Designing a minibinder against the repressor YvoA

The target is the HTH-type transcriptional repressor YvoA from Rhodobacterales.

Target sequence: MKEPAAYPELAYRIDRDSAAPLWLQVKQALTATIHDQSMQEQDKLPSESELCRHFDVSRTVIREALAQMVNEGLIYRLQGKGAFVRGRREEQSFAGSTVGFSGELEEKRHSVTRVILRQEVILPTPRMQRFLQVGRDEEVVAIDRVMKVDGIPRAIVRWAMLARVVPGLEALNIQNRSLYDTISRQYGIRLVRAERWIEAVALSAGDAALLGVAERTAALRIESVGASASTQTIEYYTAHYLTDRSRLRFVISATG

Starting binder sequence: SRDEAERVLMYLIQLLQEAHEQGKRARLHIDEYYDDNGSFVATVSLSFDDDDDDTYTVRYTIS

The predicted pose of the binder on its target:
Amino acid sequence: MKEPAAYPELAYRIDRDSAAPLWLQVKQALTATIHDQSMQEQDKLPSESELCRHFDVSRTVIREALAQMVNEGLIYRLQGKGAFVRGRREEQSFAGSTVGFSGELEEKRHSVTRVILRQEVILPTPRMQRFLQVGRDEEVVAIDRVMKVDGIPRAIVRWAMLARVVPGLEALNIQNRSLYDTISRQYGIRLVRAERWIEAVALSAGDAALLGVAERTAALRIESVGASASTQTIEYYTAHYLTDRSRLRFVISATG
Amino acid sequence: SRDEAERVLMYLIQLLQEAHEQGKRARLHIDEYYDDNGSFVATVSLSFDDDDDDTYTVRYTIS
């Protein structure tokens, strides 16, 4: 199969029944395409006319999507030449958002699956309120998952994000996708700061059962809060990792 | 180097686990952000049960 010479294949379509604005959907689709096809610096995006035809949307929608991608450093424009990918994946990296499993996402070697325990809009717990610095009425989308490698549970991740920045996320199919790739593509969210706290704990009976281990088995507990470019905290999660079953990798993300 | 930063982090994780086995609490704090030059910075601190004065603090800049 010949490597695409000038343009990527546009495999994604918009969903007019989605709550997400059309421009955001276009941005998400283009971001996903850049990622999925491993596009490099200076690779060219399709013209505005081609994008309008592919997505069946107005030029205004396309211009807004591209403008947002430029503002976020994902692409750049050269007058009279078009739009081009800026840099490699460094612009898409989050500060530490996937510590533990990011290095294991070389899925070519392993089967990684995710069992969704919860995916819904809730009111924030007191701990979420404190870490996100929000009141009790600020809704969040909660997504709790068990992460399995080759069918063996390795981690429980209980994740939340301010619902107002991810409208409709509670209804998206995330069963076989990276959560962070999904929110980047669907909502254009880029985390630029994170704080984490890590300690060793004995698992509760409930968590031990979910992970298929004895009650009070030792695990690493990670608690994390992430902030967007607007300096507002928008993401909170806890994770429990079984270190005796998996090789955890802690990657300090590097983006220039 | 990046390899050195990862080794230091893994060593600090080992200290957390050893403290837990001894019935002591230790907590690792990581603060990550992009500085004014666009460089990724991580500050890593390890503290032991209720004594913030006994912390390890290192700062890494990765460009």

All structures here are modelled, so every effect on binding is a prediction rather than a measurement.

Round 1 takes the starting binder as the parent, the best design so far, and puts phenylalanine in place of Ile30 and leucine in place of Tyr34. On the binder's first strand, Ile30 pairs backbones with target Arg196, while Tyr34 touches target Val192 and hydrogen-bonds to Thr255. Would the complex be more or less stable?

Prediction: Much less stable. Phe30 keeps the pairing and Leu34 gains a backbone bond to target Val192, but the hydrogen bonds to target Thr255 and Glu195 disappear. The bulkier ring may unsettle the strand, though either swap could be responsible.

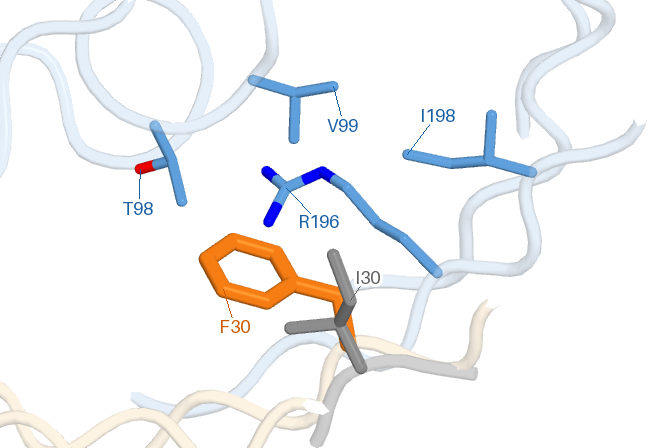
Phenylalanine (orange, new) in place of Ile30 (gray, old), with target Thr98, Val99, Arg196 and Ile198 in blue. The close-ups each come from a single predicted structure, whose polar contacts are dashed; some don't hold up in repeat predictions, and the text doesn't count them.

Round 2 puts phenylalanine in place of Glu6 on the binder's helix and valine in place of Ala26 on its first strand. Glu6 grazes target Phe250 and Val251, and Ala26 grazes target Ile198 and Glu199. Does this variant outperform the parent?

Prediction: No, it falls far short. No reliable bound arrangement emerges, and the light original contacts do not explain why.

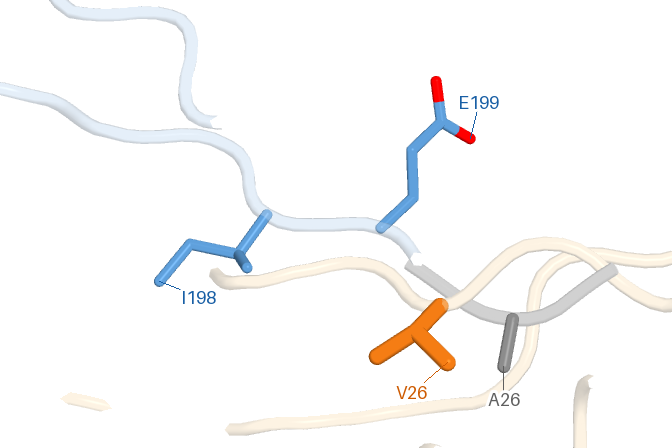
Valine in place of Ala26, overlaid on the parent complex beside target Ile198 and Glu199.

Round 3 tries tyrosine in place of Ile13 and leucine in place of Ser39. From the helix, Ile13 rests against target Ile198 and Phe250; Ser39, on the second strand, has no lasting target contact. Is the variant better, worse or tied?

Prediction: Worse. Tyr13 keeps target Ile198 but trades Phe250 for Leu220, and Leu39 only brushes the target. Binder Tyr34 meets target Arg86 and loses its bond to Thr255. A large, polar-tipped ring may fit the hydrophobic patch less well than isoleucine.

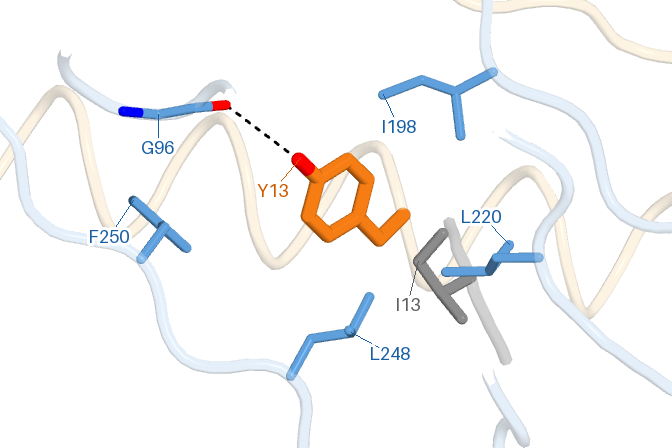
Tyrosine in place of Ile13, with target Ile198, Leu220, Leu248 and Phe250.

Round 4 puts glutamine in place of the same Ile13 and arginine in place of His29, a first-strand residue that hydrogen-bonds to target Glu195 and lies against Trp197. Would the complex gain or lose stability?

Prediction: It loses a great deal. The binder cannot be placed with confidence. Setting a polar amide against target Ile198 and Phe250 is a plausible cost, but the arginine may contribute.

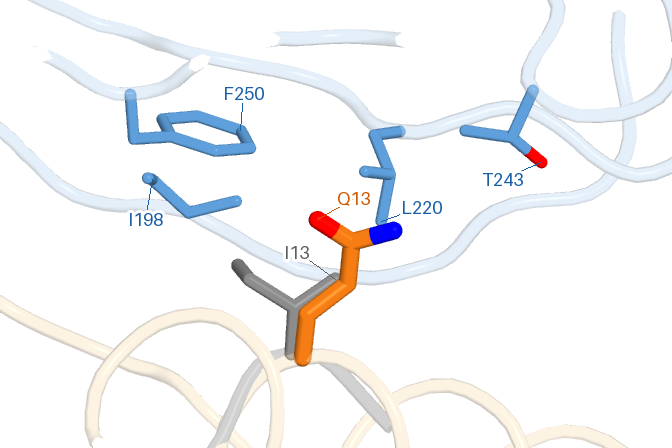
Glutamine in place of Ile13, overlaid on the parent complex near target Ile198, Leu220 and Phe250.

Round 5 tries threonine in place of Ser39, which has no steady partner, and valine in place of Ile62, which touches target Ile252 and Ala254 from the third strand. Does this variant bind better than the parent?

Prediction: No, it is on par, and the parent stays. Thr39 finds no partner either, and Val62 retains only target Ala254, suggesting that a little packing can be spared here.

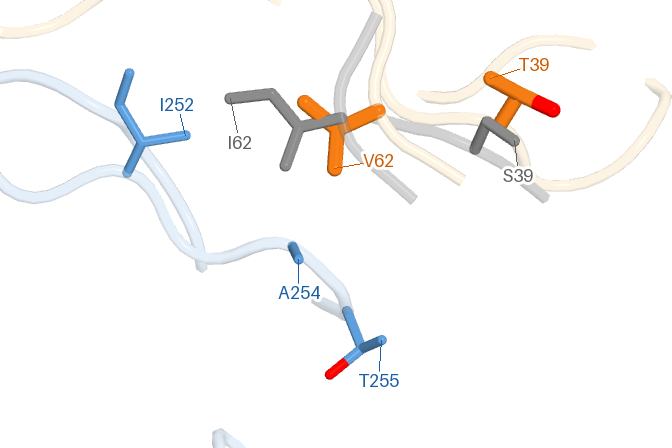
Valine in place of Ile62 and threonine in place of Ser39, with target Ile252, Ala254 and Thr255.

Round 6 puts tyrosine in place of both Ala26 and His29. The alanine skims target Ile198 and Glu199, while the histidine engages Glu195 and Trp197. Which tag fits: better, worse or tie?

Prediction: Worse, by a wide margin. The model offers no dependable complex. Two large rings may crowd the pairing strand; both positions also figure in earlier losses, though never alone.

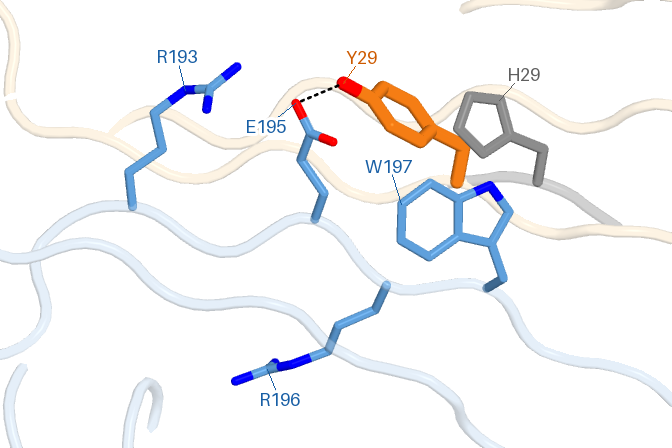
Tyrosine in place of His29, with target Arg193, Glu195, Arg196 and Trp197.

Round 7 brings histidine in place of Arg2, early in the helix, and methionine in place of Ile62. Both old residues touch target Ile252, and Ile62 also reaches target Ala254. Would the complex be more or less stable?

Prediction: About equally stable, so neither swap is kept. Both new side chains merely graze the target, which suggests that close packing from these positions adds little.

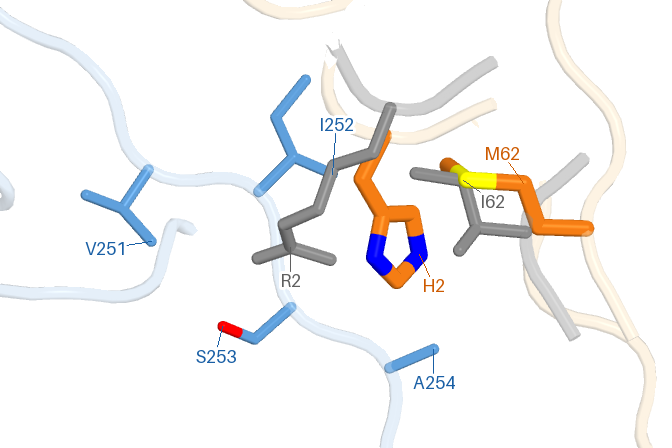
Histidine in place of Arg2 and methionine in place of Ile62, with target Val251 through Ala254.

Round 8 puts alanine in place of Gln17, a helix residue lightly touching target Ala200, Leu220 and Thr243, and leucine in place of the unengaged Ser39. Does this variant outperform the parent?

Prediction: No, it underperforms. Ala17 only brushes target Ala200, Leu39 has no steady contact, and binder Tyr34 loses its bond to target Thr255. Round 3 shares the leucine and that lost bond, so Leu39 is a suspect, as is the shorter reach of alanine.

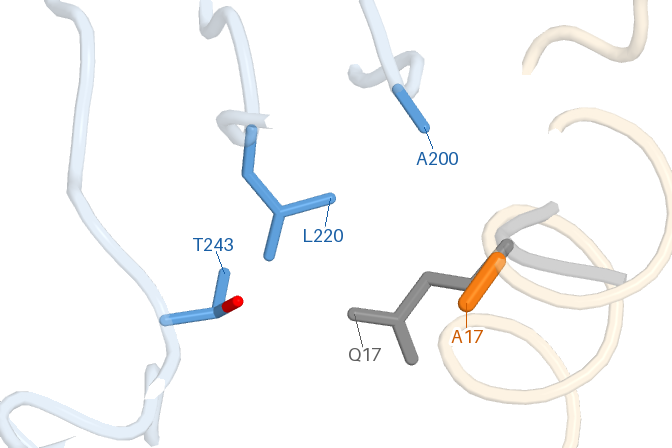
Alanine in place of Gln17, with target Ala200, Leu220 and Thr243.

Round 9 tries alanine in place of Ile13 and serine in place of Leu16. Both helix residues cover target Ile198, and Ile13 also meets target Phe250. Is the result better, worse or a tie?

Prediction: Far worse. No convincing binding position is found. Shrinking both side chains probably strips away the hydrophobic surface that seats the helix.

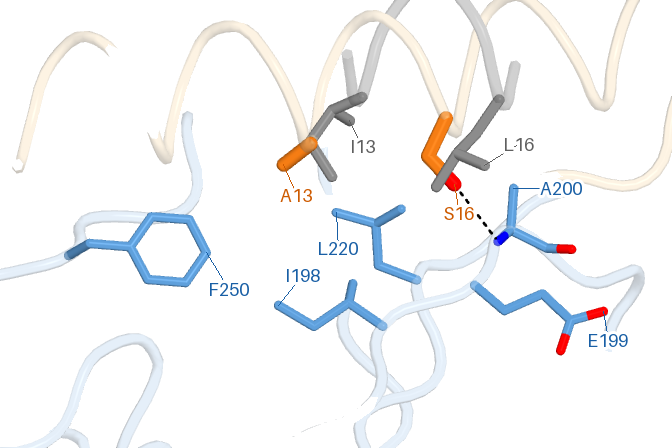
Serine in place of Leu16 and alanine in place of Ile13, with target Ile198, Leu220 and Phe250.

Round 10 puts glutamate in place of Met10, which leans on target Phe250 from the helix, and threonine in place of Arg27, which lies against target Trp197 from the first strand. Would the complex gain or lose stability?

Prediction: It gains stability, and this variant becomes the parent. Glu10 forms a salt bridge with target Arg249, while Thr27 keeps target Trp197 and hydrogen-bonds to Glu199. Binder Gln17 settles against target Leu220, although binder Tyr34 loses its bond to target Thr255. The new polar pairs may help, as may threonine's preference for strands, but the credit cannot be divided.

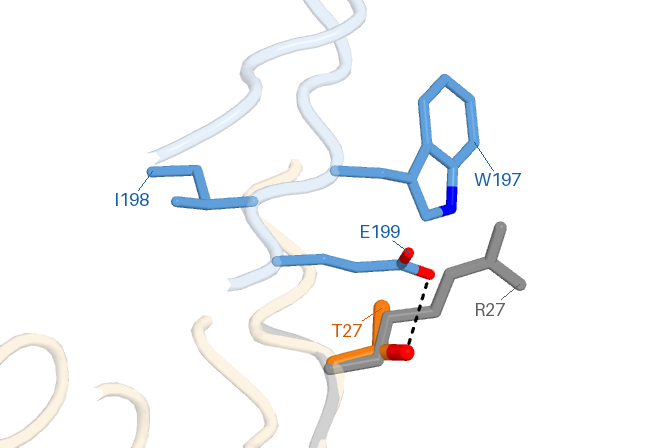
Threonine in place of Arg27, with the earlier binder overlaid, beside target Trp197, Ile198 and Glu199.

Round 11 tries glutamine in place of Glu10, the partner of target Arg249, and asparagine in place of Asp35, a first-strand residue without lasting contacts. Does this variant beat the parent?

Prediction: No, the two are level, and Glu10 stays. Gln10 exchanges the salt bridge for a hydrogen bond to the backbone of target Leu248, and Asn35 remains unengaged. A charge at position 10 therefore seems optional.

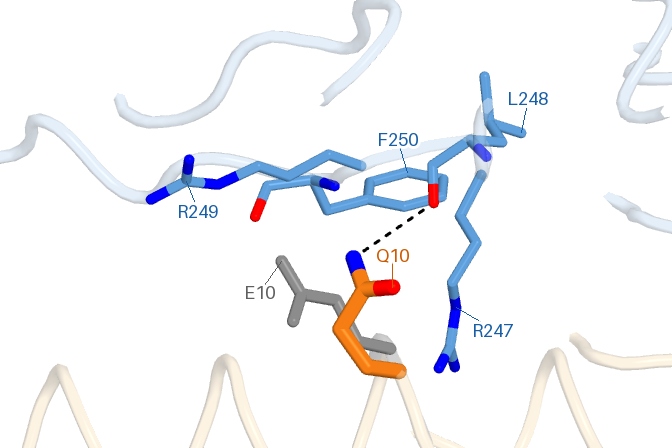
Glutamine in place of Glu10, with target Arg247 through Phe250.

Round 12 changes the second strand, with valine in place of Gly38 and leucine in place of Phe40. Gly38 has no regular partner, while Phe40 touches target Ile252. Which tag applies: better, worse or tie?

Prediction: Tie, leaving the parent unchanged. Val38 makes no steady contact and Leu40 shifts to target Gly96. Binder Tyr34 gains packing against target Thr255 as binder Glu6 loses it against target Val251, so this edge appears adaptable.

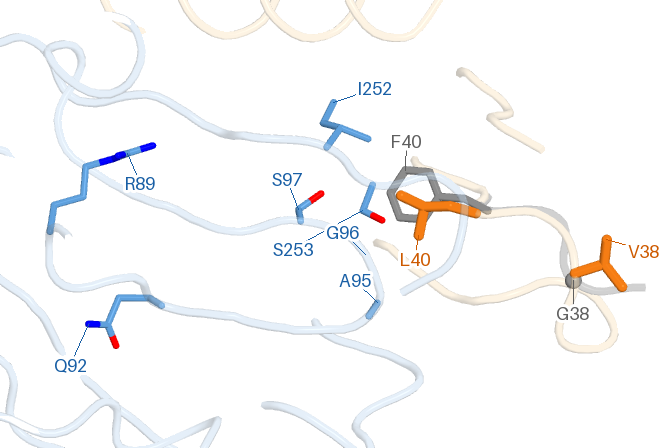
Leucine in place of Phe40 and valine in place of Gly38, with target Gly96, Ile252 and their neighbours.

Round 13 puts asparagine in place of Leu16, which covers target Ile198, and isoleucine in place of the unengaged Gly38. Would the complex be more or less stable?

Prediction: Much less stable. The binder's placement becomes uncertain. Since position 38 accepts the similar valine, the likelier cause is a polar amide facing target Ile198, consistent with the serine in round 9.

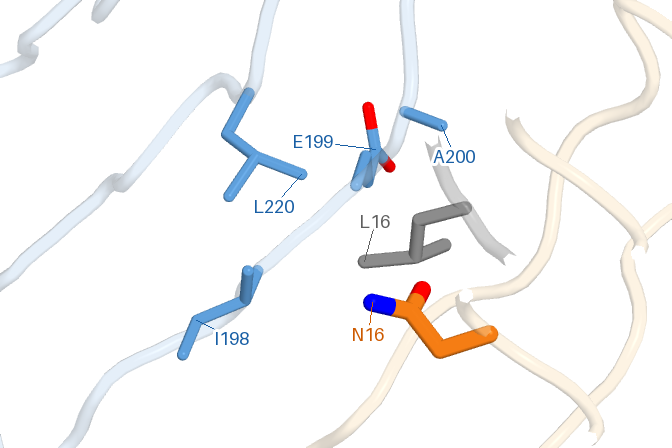
Asparagine in place of Leu16, with target Ile198, Glu199, Ala200 and Leu220.

Round 14 tries aspartate in place of Glu10 and glutamine in place of Leu28. Glu10 bridges to target Arg249, while Leu28, on the first strand, meets target Ile198 through both backbone and side chain. Does this variant outperform the parent?

Prediction: No, it does far worse. There is no trustworthy complex to inspect. Glutamine probably disrupts the hydrophobic cluster around target Ile198, though the shorter acid at position 10 may also matter.

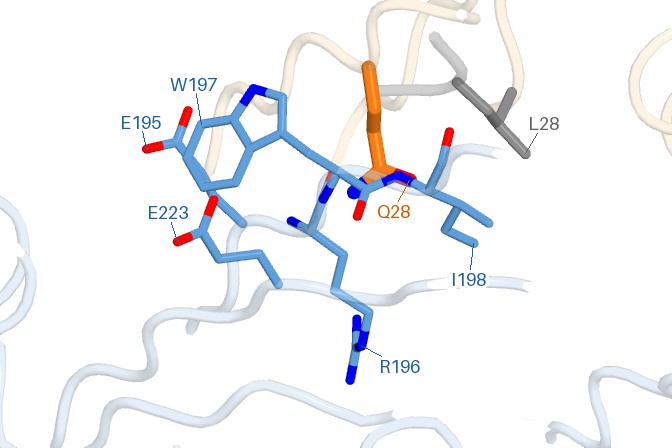
Glutamine in place of Leu28, overlaid on the parent complex near target Arg196, Trp197 and Ile198.

Round 15 puts leucine in place of Ile30 and proline in place of Glu32. These first-strand residues pair backbones with target Arg196 and Ala194, respectively, and Glu32 also forms a salt bridge with that arginine. Is the variant better, worse or tied?

Prediction: Much worse. The model settles on no reliable arrangement. Proline lacks a backbone amide hydrogen and cannot supply the salt bridge, so it likely breaks the pairing; the leucine's share is unknown.

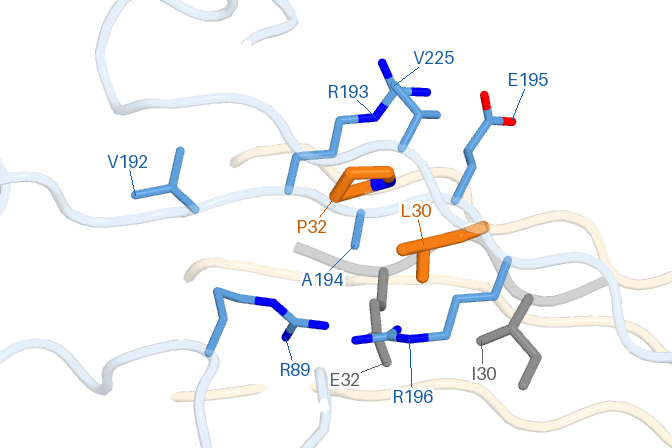
Proline in place of Glu32 and leucine in place of Ile30, overlaid on the parent complex along target Val192 through Arg196.

Round 16 changes the helix, with isoleucine in place of Leu9 and asparagine in place of Tyr11. Leu9 rests on target Phe250, and Tyr11 has no lasting target contact. Would the complex gain or lose stability?

Prediction: It gains stability, and both swaps pass into the parent. Ile9 still meets target Phe250, and Asn11 is unengaged. Binder Glu32 shifts its packing from target Ala194 to Phe250, while binder Tyr34 loses a backbone bond to target Val192. The fit around Phe250 may improve, but the contacts do not clearly explain the gain.

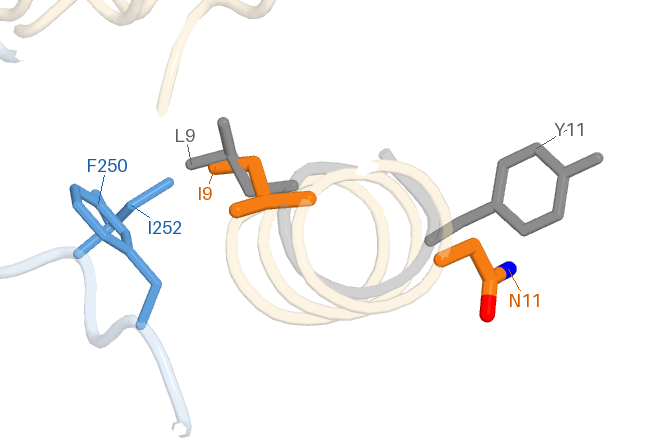
Isoleucine in place of Leu9 and asparagine in place of Tyr11, with target Phe250 and Ile252.

Round 17 tries phenylalanine in place of Leu28, the partner of target Ile198, and aspartate in place of Glu32, which engages target Ala194, Arg196 and Phe250. Does this variant bind better than the parent?

Prediction: No, it falls far behind. No binding position is well supported, although hydrophobicity and charge are preserved. Size probably matters: the ring may crowd target Ile198, or aspartate may be too short to reach Arg196.

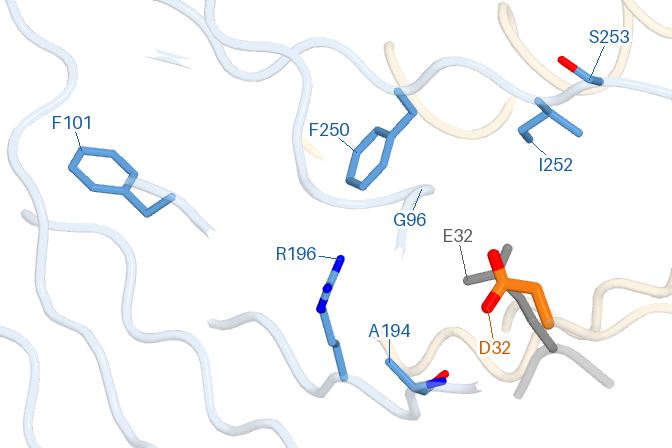
Aspartate in place of Glu32, with target Ala194, Arg196 and Phe250.

Round 18 puts phenylalanine in place of Tyr34 and glutamine in place of Phe40. Tyr34 touches target Val192 and hydrogen-bonds to the backbone of Thr255; Phe40 lies against target Ile252 and Ala254. Which tag fits: better, worse or tie?

Prediction: Tie, so the parent stays. Phe34 keeps target Val192 without the hydrogen bond, and Gln40 only skims target Ile252 and Ser253. Neither the tyrosine hydroxyl nor the ring at position 40 seems essential.

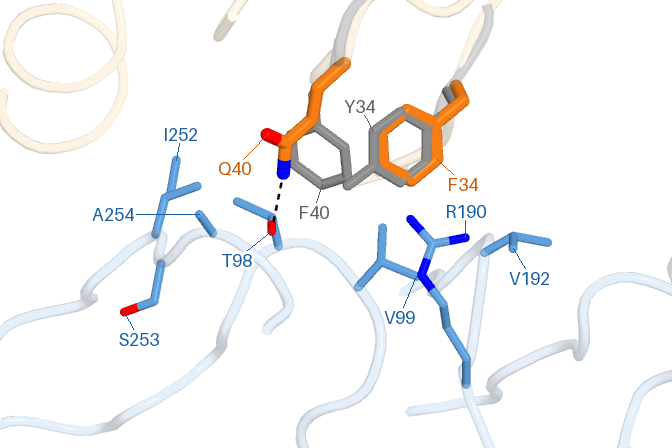
Glutamine in place of Phe40 and phenylalanine in place of Tyr34, with target Val192, Ile252, Ser253 and Ala254.

The best design overall comes from round 16 and carries Ile9, Glu10, Asn11 and Thr27. It is predicted to bind far better than the starting binder, with a confidently modelled interface.

Final binder sequence: SRDEAERVIENLIQLLQEAHEQGKRATLHIDEYYDDNGSFVATVSLSFDDDDDDTYTVRYTIS

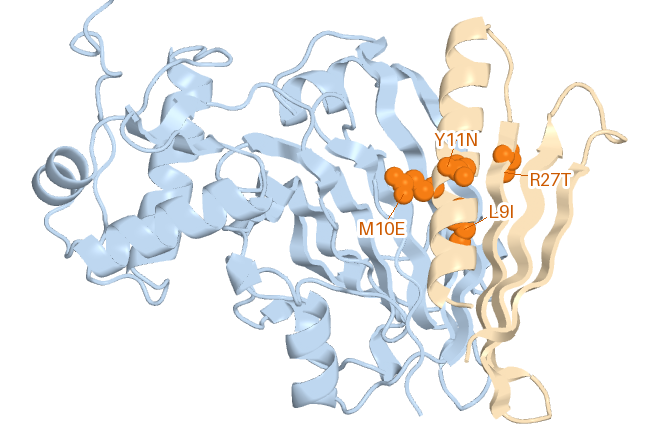
The final complex, with the target pale blue, the binder pale orange and the changed side chains as orange spheres.

Against this target, the predictions favor a binder strand whose Leu28, Ile30 and Glu32 pair backbones with target Ile198, Arg196 and Ala194. Its side chains complement the target's alternating charges: binder Thr27 and His29 hydrogen-bond to target Glu199 and Glu195 while touching Trp197, and binder Asp31 and Glu32 form salt bridges with target Arg193 and Arg196.

They also favor medium-sized aliphatic side chains at binder positions 9, 13, 16, 28 and 30, covering target Ile198, Leu220 and Phe250. Binder position 10 suits glutamate or glutamine, with the glutamate reaching target Arg247 in the final model. Binder positions 2, 35, 40 and 62 appear more forgiving.

Because the swaps come in pairs, the cautions are inferences. The predictions argue against polar or undersized residues in the hydrophobic cluster, bulkier residues at binder positions 26 and 28 to 30, proline or a shorter acid at 32, and leucine at 39.